# Mutating a Minibinder Against a Bacterial Acyl-CoA Thioesterase

Target sequence: MKNKNSWQISSRLVKSEDLNHHGTLFAGRMTEWFVESSFAAASMLFGHPENIVCFKIHYMNFKTPIQKGDIVHIAAKVLRVGRSSFTVYAKVTTLNHPDQLAIDGVTLFVCVDKNGKKMEHGLVLDPPTDENEIKILQDLLTKKP

Starting binder: MSREEKLEEAIKDFKEKLREAMKEDGFSKKEVKRLIKSLIKKLYKKESDRERFLKALDEVLEE

In silico complex, binder last:
């Protein structure tokens, strides 16, 4: 299995059906897209999406509302792996506000066998060298939910 | 709460969070040592505080 760790990018149009009662993108729909994109990053790294399940969302920060008609741009990257786990950071910008971080967060995925039991994925990643990625991991280890 | 009581509680919380991360999130002792040692050095300017947190880290890693 090739052990390439890169940002996985996905984009979504914000449609009328995606809106909340305030007329902005509904947080539930954004969470669905966020988790799907994060899952794809883990799956692309491992190669077997059928053996990956979401274990928890550590956090999601909703920083700015997203408007109808905008294009949501989700970038997700596996920051580290455990023996059976993938820790994925994702960040969201939009076409209309490409320099504004609208959402970010961290999701934990685990590798499972056909019976749903944890199994080792066999991957090894180098530690992150990027200061922001290091800070994200440090925060996970030291901050309370 | 006194400064010392706040610090003692902070040390207790710090150790608990590291144990949870290692057990539930799958962080290895090596990862925790690397990430947290550098953080402690950046975060705590006062050497006595730094020594307290470094000792707490070592205690968790030796469990």
């Amino acid at each position: 299995m090739k052990n390439k760790n890169s940002w996985q990018i996905s984009s979504r149009l914000v449609k009328s059906e995606d809106l909340n009662h305030h007329g902005t993108l509904f947080a539930g729909r954004m969470t669905e897209w966020f988790v799907e994109s994060s899952f794809a990053a883990a799956s692309m790294l491992f190669g077997h999406p059928e053996n990956i399940v979401c274990f928890k969302i550590h956090y999601m920060n909703f920083k700015t509302p997203i408007q109808k008609g905008d294009i949501v741009h989700i970038a997700a990257k596996v920051l580290r792996v455990g023996r059976s786990s993938f820790t994925v950071y994702a960040k969201v910008t939009t076409l209309n506000h490409p320099d504004q971080l609208a959402i970010d967060g961290v999701t934990l995925f685990v590798c499972v066998d056909k019976n749903g039991k944890k199994m080792e994925h066999g991957l090894v990643l180098d530690p992150p060298t990027d200061e922001n990625e290091i800070k994200i991991l440090q925060d996970l280890l030291t901050k309370k939910p | 709460m006194s400064r010392e009581e706040k610090l003692e509680e902070a040390i207790k919380d710090f150790k608990e969070k590291l144990r949870e991360a290692m057990k539930e999130d799958g962080f290895s002792k090596k990862e925790v040592k690397r990430l947290i040692k550098s953080l402690i050095k950046k975060l705590y300017k006062k050497e006595s505080d730094r020594e307290r947190f470094l000792k707490a880290l070592d205690e968790v890693l030796e469990e």

The site on the thioesterase combined a helix (Ile134 to Thr142), nearby loops, and strands bearing Lys56, His58 and Arg80. The 63-residue binder met it with two helices and their connecting loop. All structures and binding effects described here came from computation, not experiment.

## Trial 1: Leu39Tyr

Leu39, in the binder's second helix, packed against target Gln138. For Leu39Tyr, the model expected binding to rise. Tyrosine kept that contact, reached target Thr142 and hydrogen-bonded to Asp139, so a longer side chain with a polar tip probably suited this polar patch. The variant became the parent sequence.

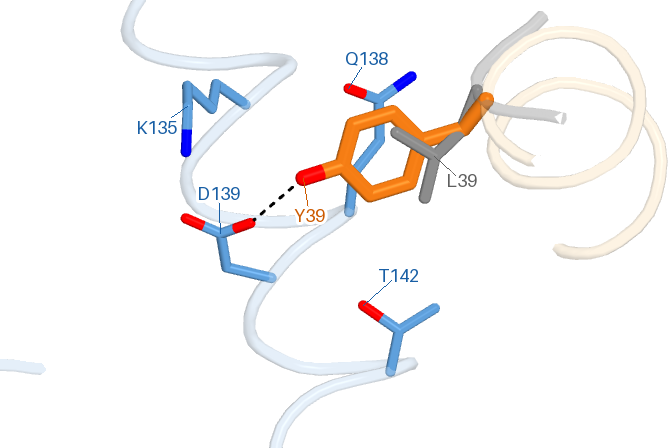
Leu39Tyr (old side chain gray, new orange) beside target Gln138, Asp139 and Thr142 (blue). Throughout, dashed lines are the polar contacts of just the one model drawn; the discussion ignores those that don't recur across predictions.

## Trial 2: Glu31Asp/Arg34Gln/Leu43Val

Along the second helix, Glu31 formed a salt bridge with target Arg80, Arg34 lay against Pro127, and Leu43 against Thr142. Predicted recognition of the target was poorer than in the parent sequence. Asp31 kept the bridge, but Gln34 only grazed Pro127 and Val43 lost its contact, suggesting that the shorter side chains lacked reach.

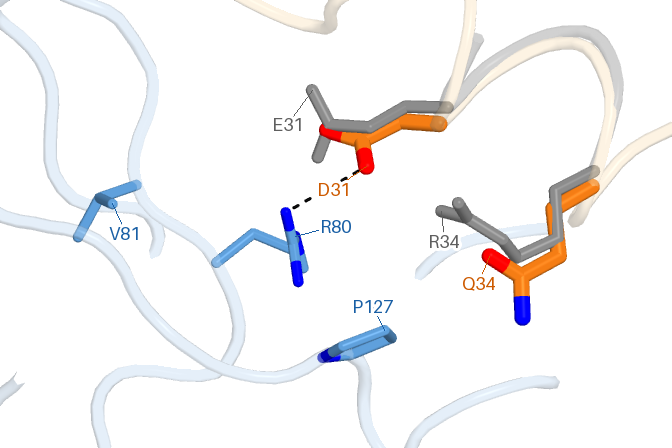
Glu31Asp and Arg34Gln with target Arg80 and Pro127.

## Trial 3: Asp13Asn/Gly26Ala/Leu35Ile

Binder Asp13 paired with target Lys144, the Gly26 backbone hydrogen-bonded to Arg80, and Leu35 nestled against Leu137, Gln138 and Leu141. The modelled association was far weaker than in the parent sequence. No reliable binding arrangement emerged. Lost charge, a stiffer loop or altered branching could each have contributed.

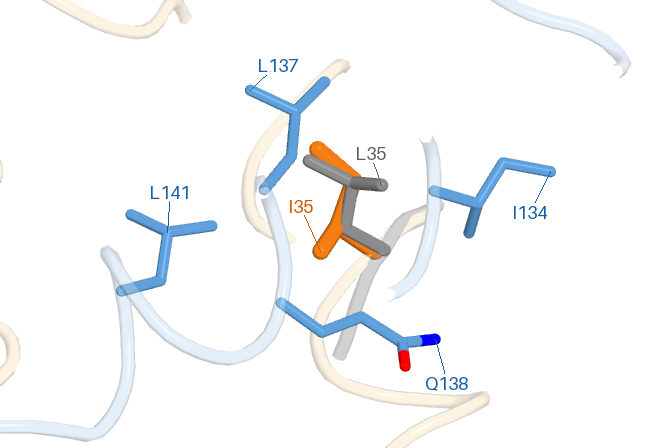
Leu35Ile with target Leu137, Gln138 and Leu141.

## Trial 4: Lys17Arg

Lys17, in the binder's first helix, brushed the end of the target helix and the loop beyond. With arginine, the binder was predicted to bind about as before. Arg17 hydrogen-bonded to the target's Leu140 backbone and packed on Leu141, yet these contacts brought no clear gain, and the mutation was set aside.

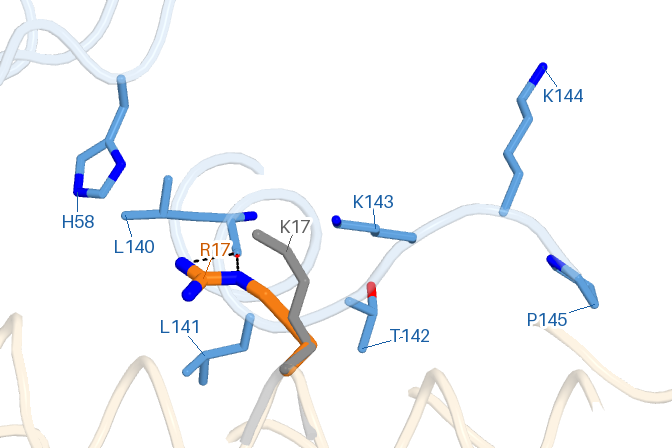
Lys17Arg with target residues Leu140 to Pro145.

## Trial 5: Lys17Met/Asp25Ser/Tyr39Asn

Lys17 touched the target lightly, while Tyr39 contacted its helix. Asp25, ending the binder's first helix, hydrogen-bonded to target His58, made backbone hydrogen bonds with Arg80 and Ser85, and packed on Leu108. Against the parent sequence, the variant lost heavily on predicted affinity. The binder shifted: Met17 met target Thr142, Ser25 made only glancing contacts, and Asn39 retained only Gln138. Losing hydrogen bonds in two places probably loosened it.

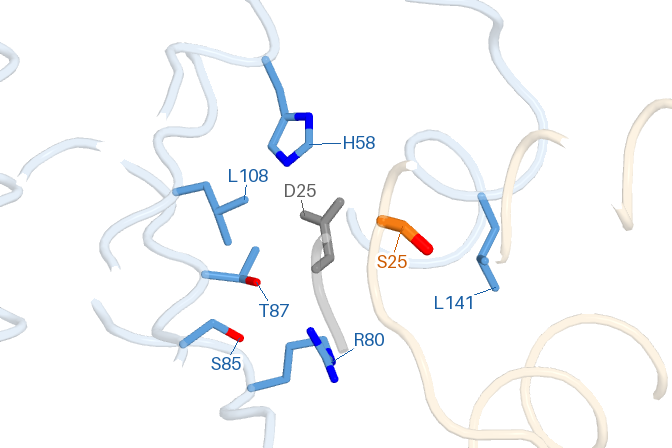
Asp25Ser with target His58, Arg80, Ser85 and Leu108.

## Trial 6: Asp25Arg/Phe27Ile/Ile36Thr

Asp25 engaged the target strands, loop residue Phe27 rested on target Arg80 and Leu141, and Ile36 also met Leu141. The model expected binding to fall sharply. The binder docked differently, with Arg25 bonded to the target's Thr129 backbone and neither Ile27 nor Thr36 in steady contact. Positive charge near target Arg80 and reduced hydrophobic packing were both plausible causes.

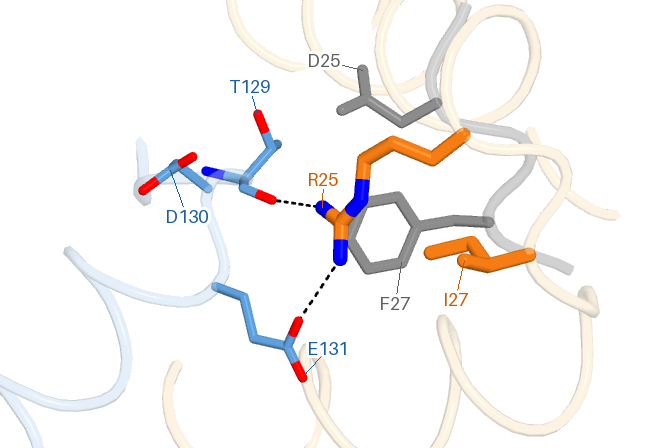
Asp25Arg and Phe27Ile, with the designs superimposed, alongside target Thr129, Asp130 and Glu131.

## Trial 7: Asp25Leu/Glu31Trp/Ile36Ser

Asp25 and Glu31 both engaged target Arg80, and Ile36 packed on Leu141. Predicted recognition was much poorer than in the parent sequence. The model could not place the binder with confidence, perhaps because the mutations made polar contact points hydrophobic and a hydrophobic one polar.

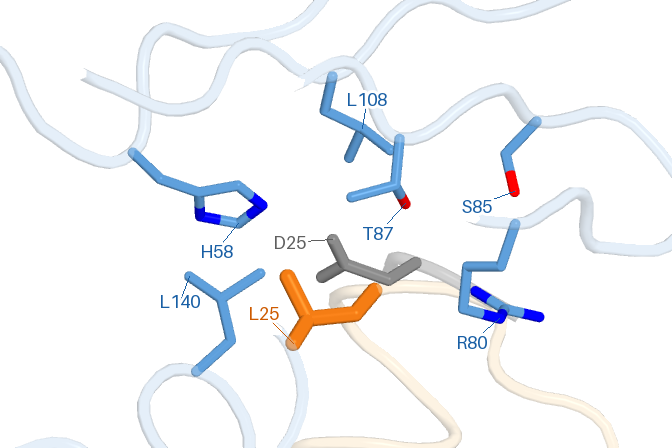
Asp25Leu with target His58, Arg80, Ser85 and Leu108.

## Trial 8: Phe27Val

The ring of Phe27 lay against target Arg80 and Leu141. In the Phe27Val variant, the computed association was far weaker, and no dependable complex formed. Valine was probably too small to span the target's strand and helix.

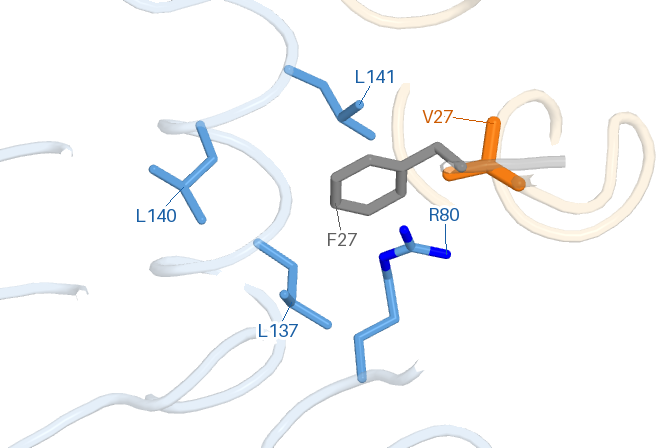
Phe27Val with target Arg80, Leu137, Leu140 and Leu141.

## Trial 9: Phe14Leu

Phe14, in the binder's first helix, only skimmed target Thr142. With leucine, the binder was predicted to bind much as before. Leu14 grazed target Leu141 and Thr142, consistent with a peripheral position. Phe14 was retained.

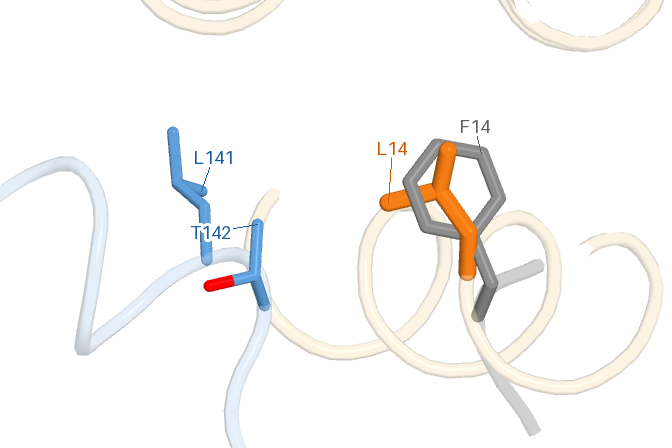
Phe14Leu with target Leu141 and Thr142.

## Trial 10: Arg34Lys

Binder Arg34 leaned on target Pro127. Against the parent sequence, Arg34Lys roughly tied on predicted affinity. Lysine made only faint contact with the proline, suggesting that close packing there mattered little. Arg34 stayed.

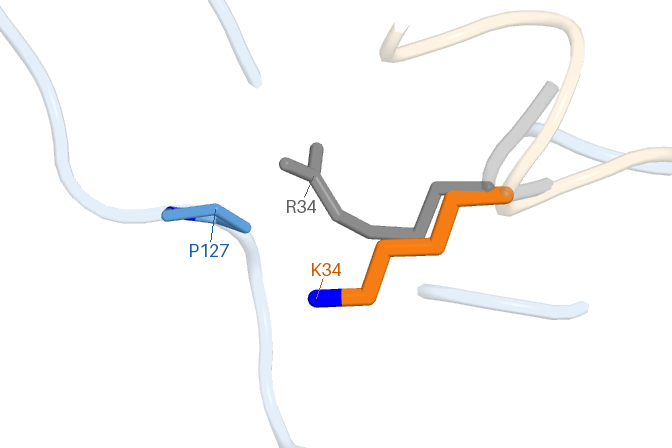
Arg34Lys with target Pro127.

## Trial 11: Leu18Met

Leu18, in the binder's first helix, packed on target Leu141. For Leu18Met, the model expected binding to fall. A backbone-to-backbone hydrogen bond with Leu141 replaced the packing, and flexible methionine may have fitted less snugly than branched leucine.

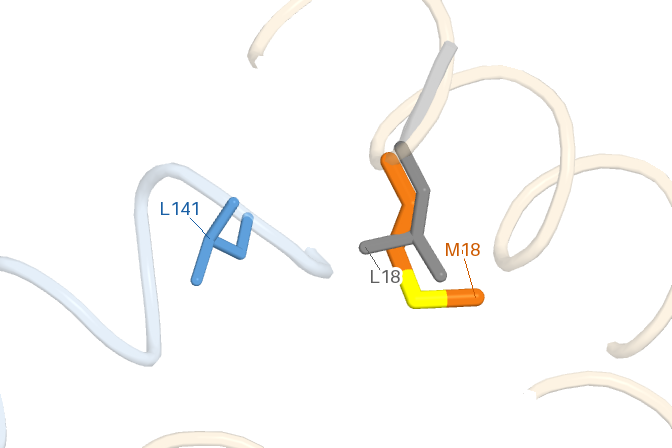
Leu18Met with target Leu141.

## Trial 12: Glu24Thr/Asp25Ile/Glu31Gln

Binder Glu24 touched target Phe55 and paired with Lys56, Asp25 bonded to His58, and Glu31 paired with Arg80. Predicted recognition was far poorer than in the parent sequence. No credible docking was found, probably because the acidic groups facing this basic surface were removed together.

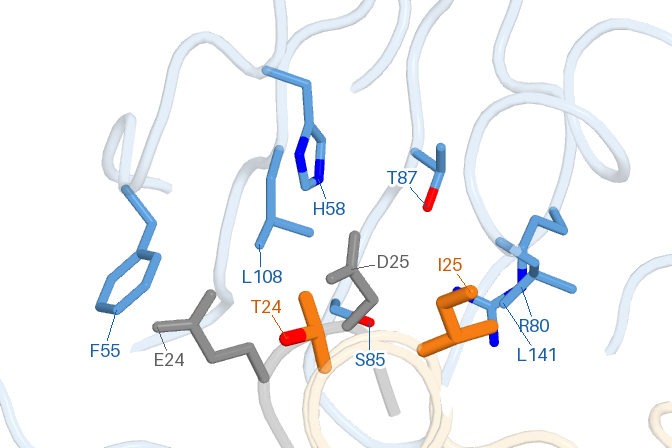
Glu24Thr and Asp25Ile, superimposed on the parent sequence's structure, with target Phe55, His58 and Arg80.

## Trial 13: Lys17Ser/Glu31Tyr/Tyr39Lys

Lys17 brushed the target, Glu31 paired with its Arg80, and Tyr39 bonded to its Asp139. The modelled association was much weaker than in the parent sequence. Ser17 bonded to the target's Lys143 backbone, Tyr31 met Pro127, and Lys39 gained a salt bridge to Asp139 and hydrogen bonds to Thr142. These apparently could not offset losing the Arg80 bridge and most of Asp25's contacts.

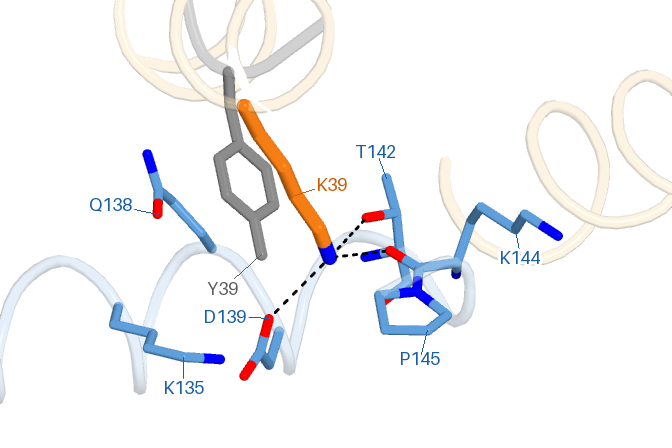
Tyr39Lys with target Gln138, Asp139, Thr142 and Pro145.

## Trial 14: Asp25Glu

Binder Asp25 sat among target His58, Arg80, Ser85 and Leu108. With glutamate, the binder was predicted to bind far more loosely. Glu25 kept all these partners, so the contacts did not explain the loss. The extra methylene may have strained a close fit.

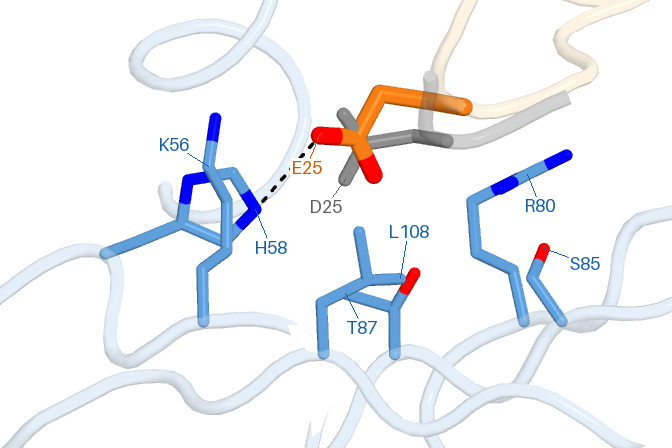
Asp25Glu with target His58, Arg80, Ser85 and Leu108.

## Trial 15: Lys17Arg/Ala21Gly/Ser38Asp

Lys17 skimmed target residues around Leu140, Ala21 grazed Leu141, and Ser38 had no steady partner. Against the parent sequence, the variant won on predicted affinity. Arg17 hydrogen-bonded to the target backbone at Leu140 and Lys143, while contacts at Gly21 and Asp38 were essentially unchanged. Arginine may have capped the target helix, but it had given no clear gain alone, so no single mutation could be credited. This variant became the parent sequence.

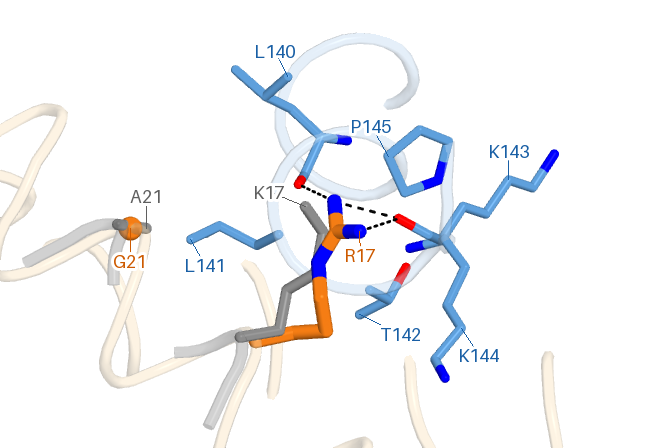
Lys17Arg and Ala21Gly with target Leu140, Leu141 and Lys143.

## Trial 16: Asp13Glu/Phe27Tyr/Val32Ile

Asp13 paired with target Lys144, Phe27 packed on Arg80, Leu140 and Leu141, and Val32 grazed Leu141. The model expected binding to fall steeply. Ile32 packed on target Leu141, but Glu13 lost its bridge, Tyr27 lost Leu140, and binder Asp25 let go of His58 and Ser85. The larger side chains may have disturbed the fit.

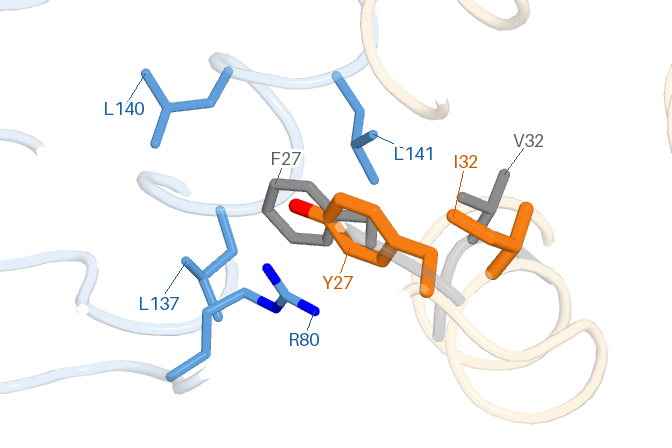
Phe27Tyr and Val32Ile with target Arg80, Leu140 and Leu141.

## Trial 17: Arg17Ala/Phe27Leu/Glu31Ser

Arg17 bonded to the target backbone, Phe27 spanned its strand and helix, and Glu31 paired with its Arg80. Predicted recognition was far poorer than in the parent sequence. Ala17 merely packed on target Thr142, Leu27 lost Leu140, and Ser31 made no steady contact. Binder Asp25 also lost most of its partners, suggesting that these neighboring contacts supported one another.

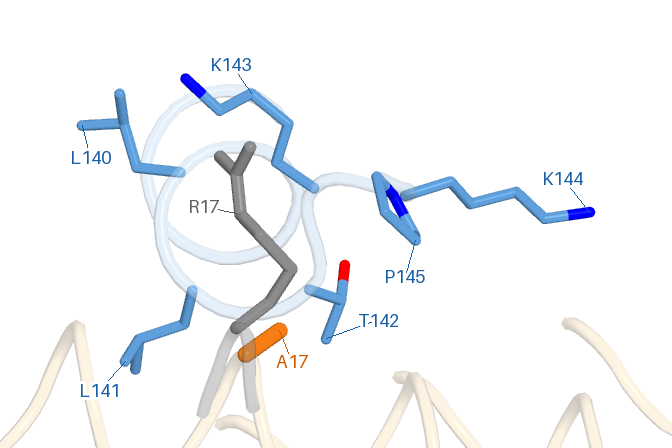
Arg17Ala with target Leu140, Thr142 and Lys143.

## What the Target Wants from a Binder

The best design carried Lys17Arg/Ala21Gly/Ser38Asp/Leu39Tyr and was predicted to bind far better than the starting binder.

Final sequence: MSREEKLEEAIKDFKERLREGMKEDGFSKKEVKRLIKDYIKKLYKKESDRERFLKALDEVLEE

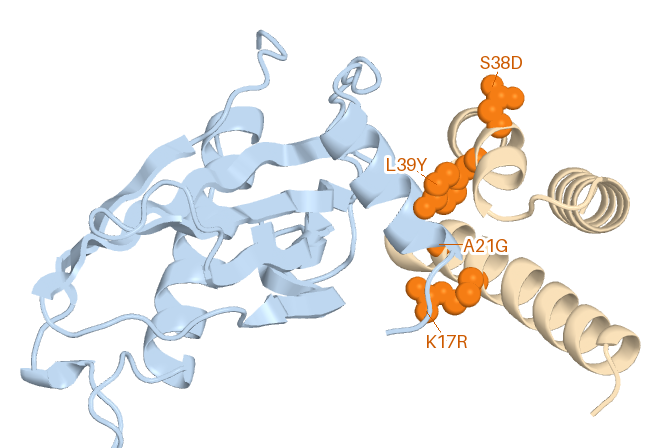
The final complex, with the target pale blue, the binder pale orange and the mutated side chains as orange spheres.

The predictions favored a hydrophobic cluster of binder Leu18, Phe27, Leu35 and Ile36 around target Leu141. Beside it, they favored acidic Glu24, Asp25 and Glu31 facing target Lys56, His58 and Arg80, with Asp13 meeting Lys144 at the other edge. Tyrosine at binder position 39 suited the polar face of the target helix, and Arg17 bonded to that helix's end, although it improved the prediction only in combination. Binder positions 14 and 34 tolerated conservative changes.

Single mutations argued against lengthening Asp25, shrinking Phe27 to valine or exchanging Leu18 for methionine. Combined mutations argued, less directly, against removing the acidic groups. Every variant that altered binder position 25 or 27 was predicted to bind far worse, so the predictions favored keeping aspartate and phenylalanine there.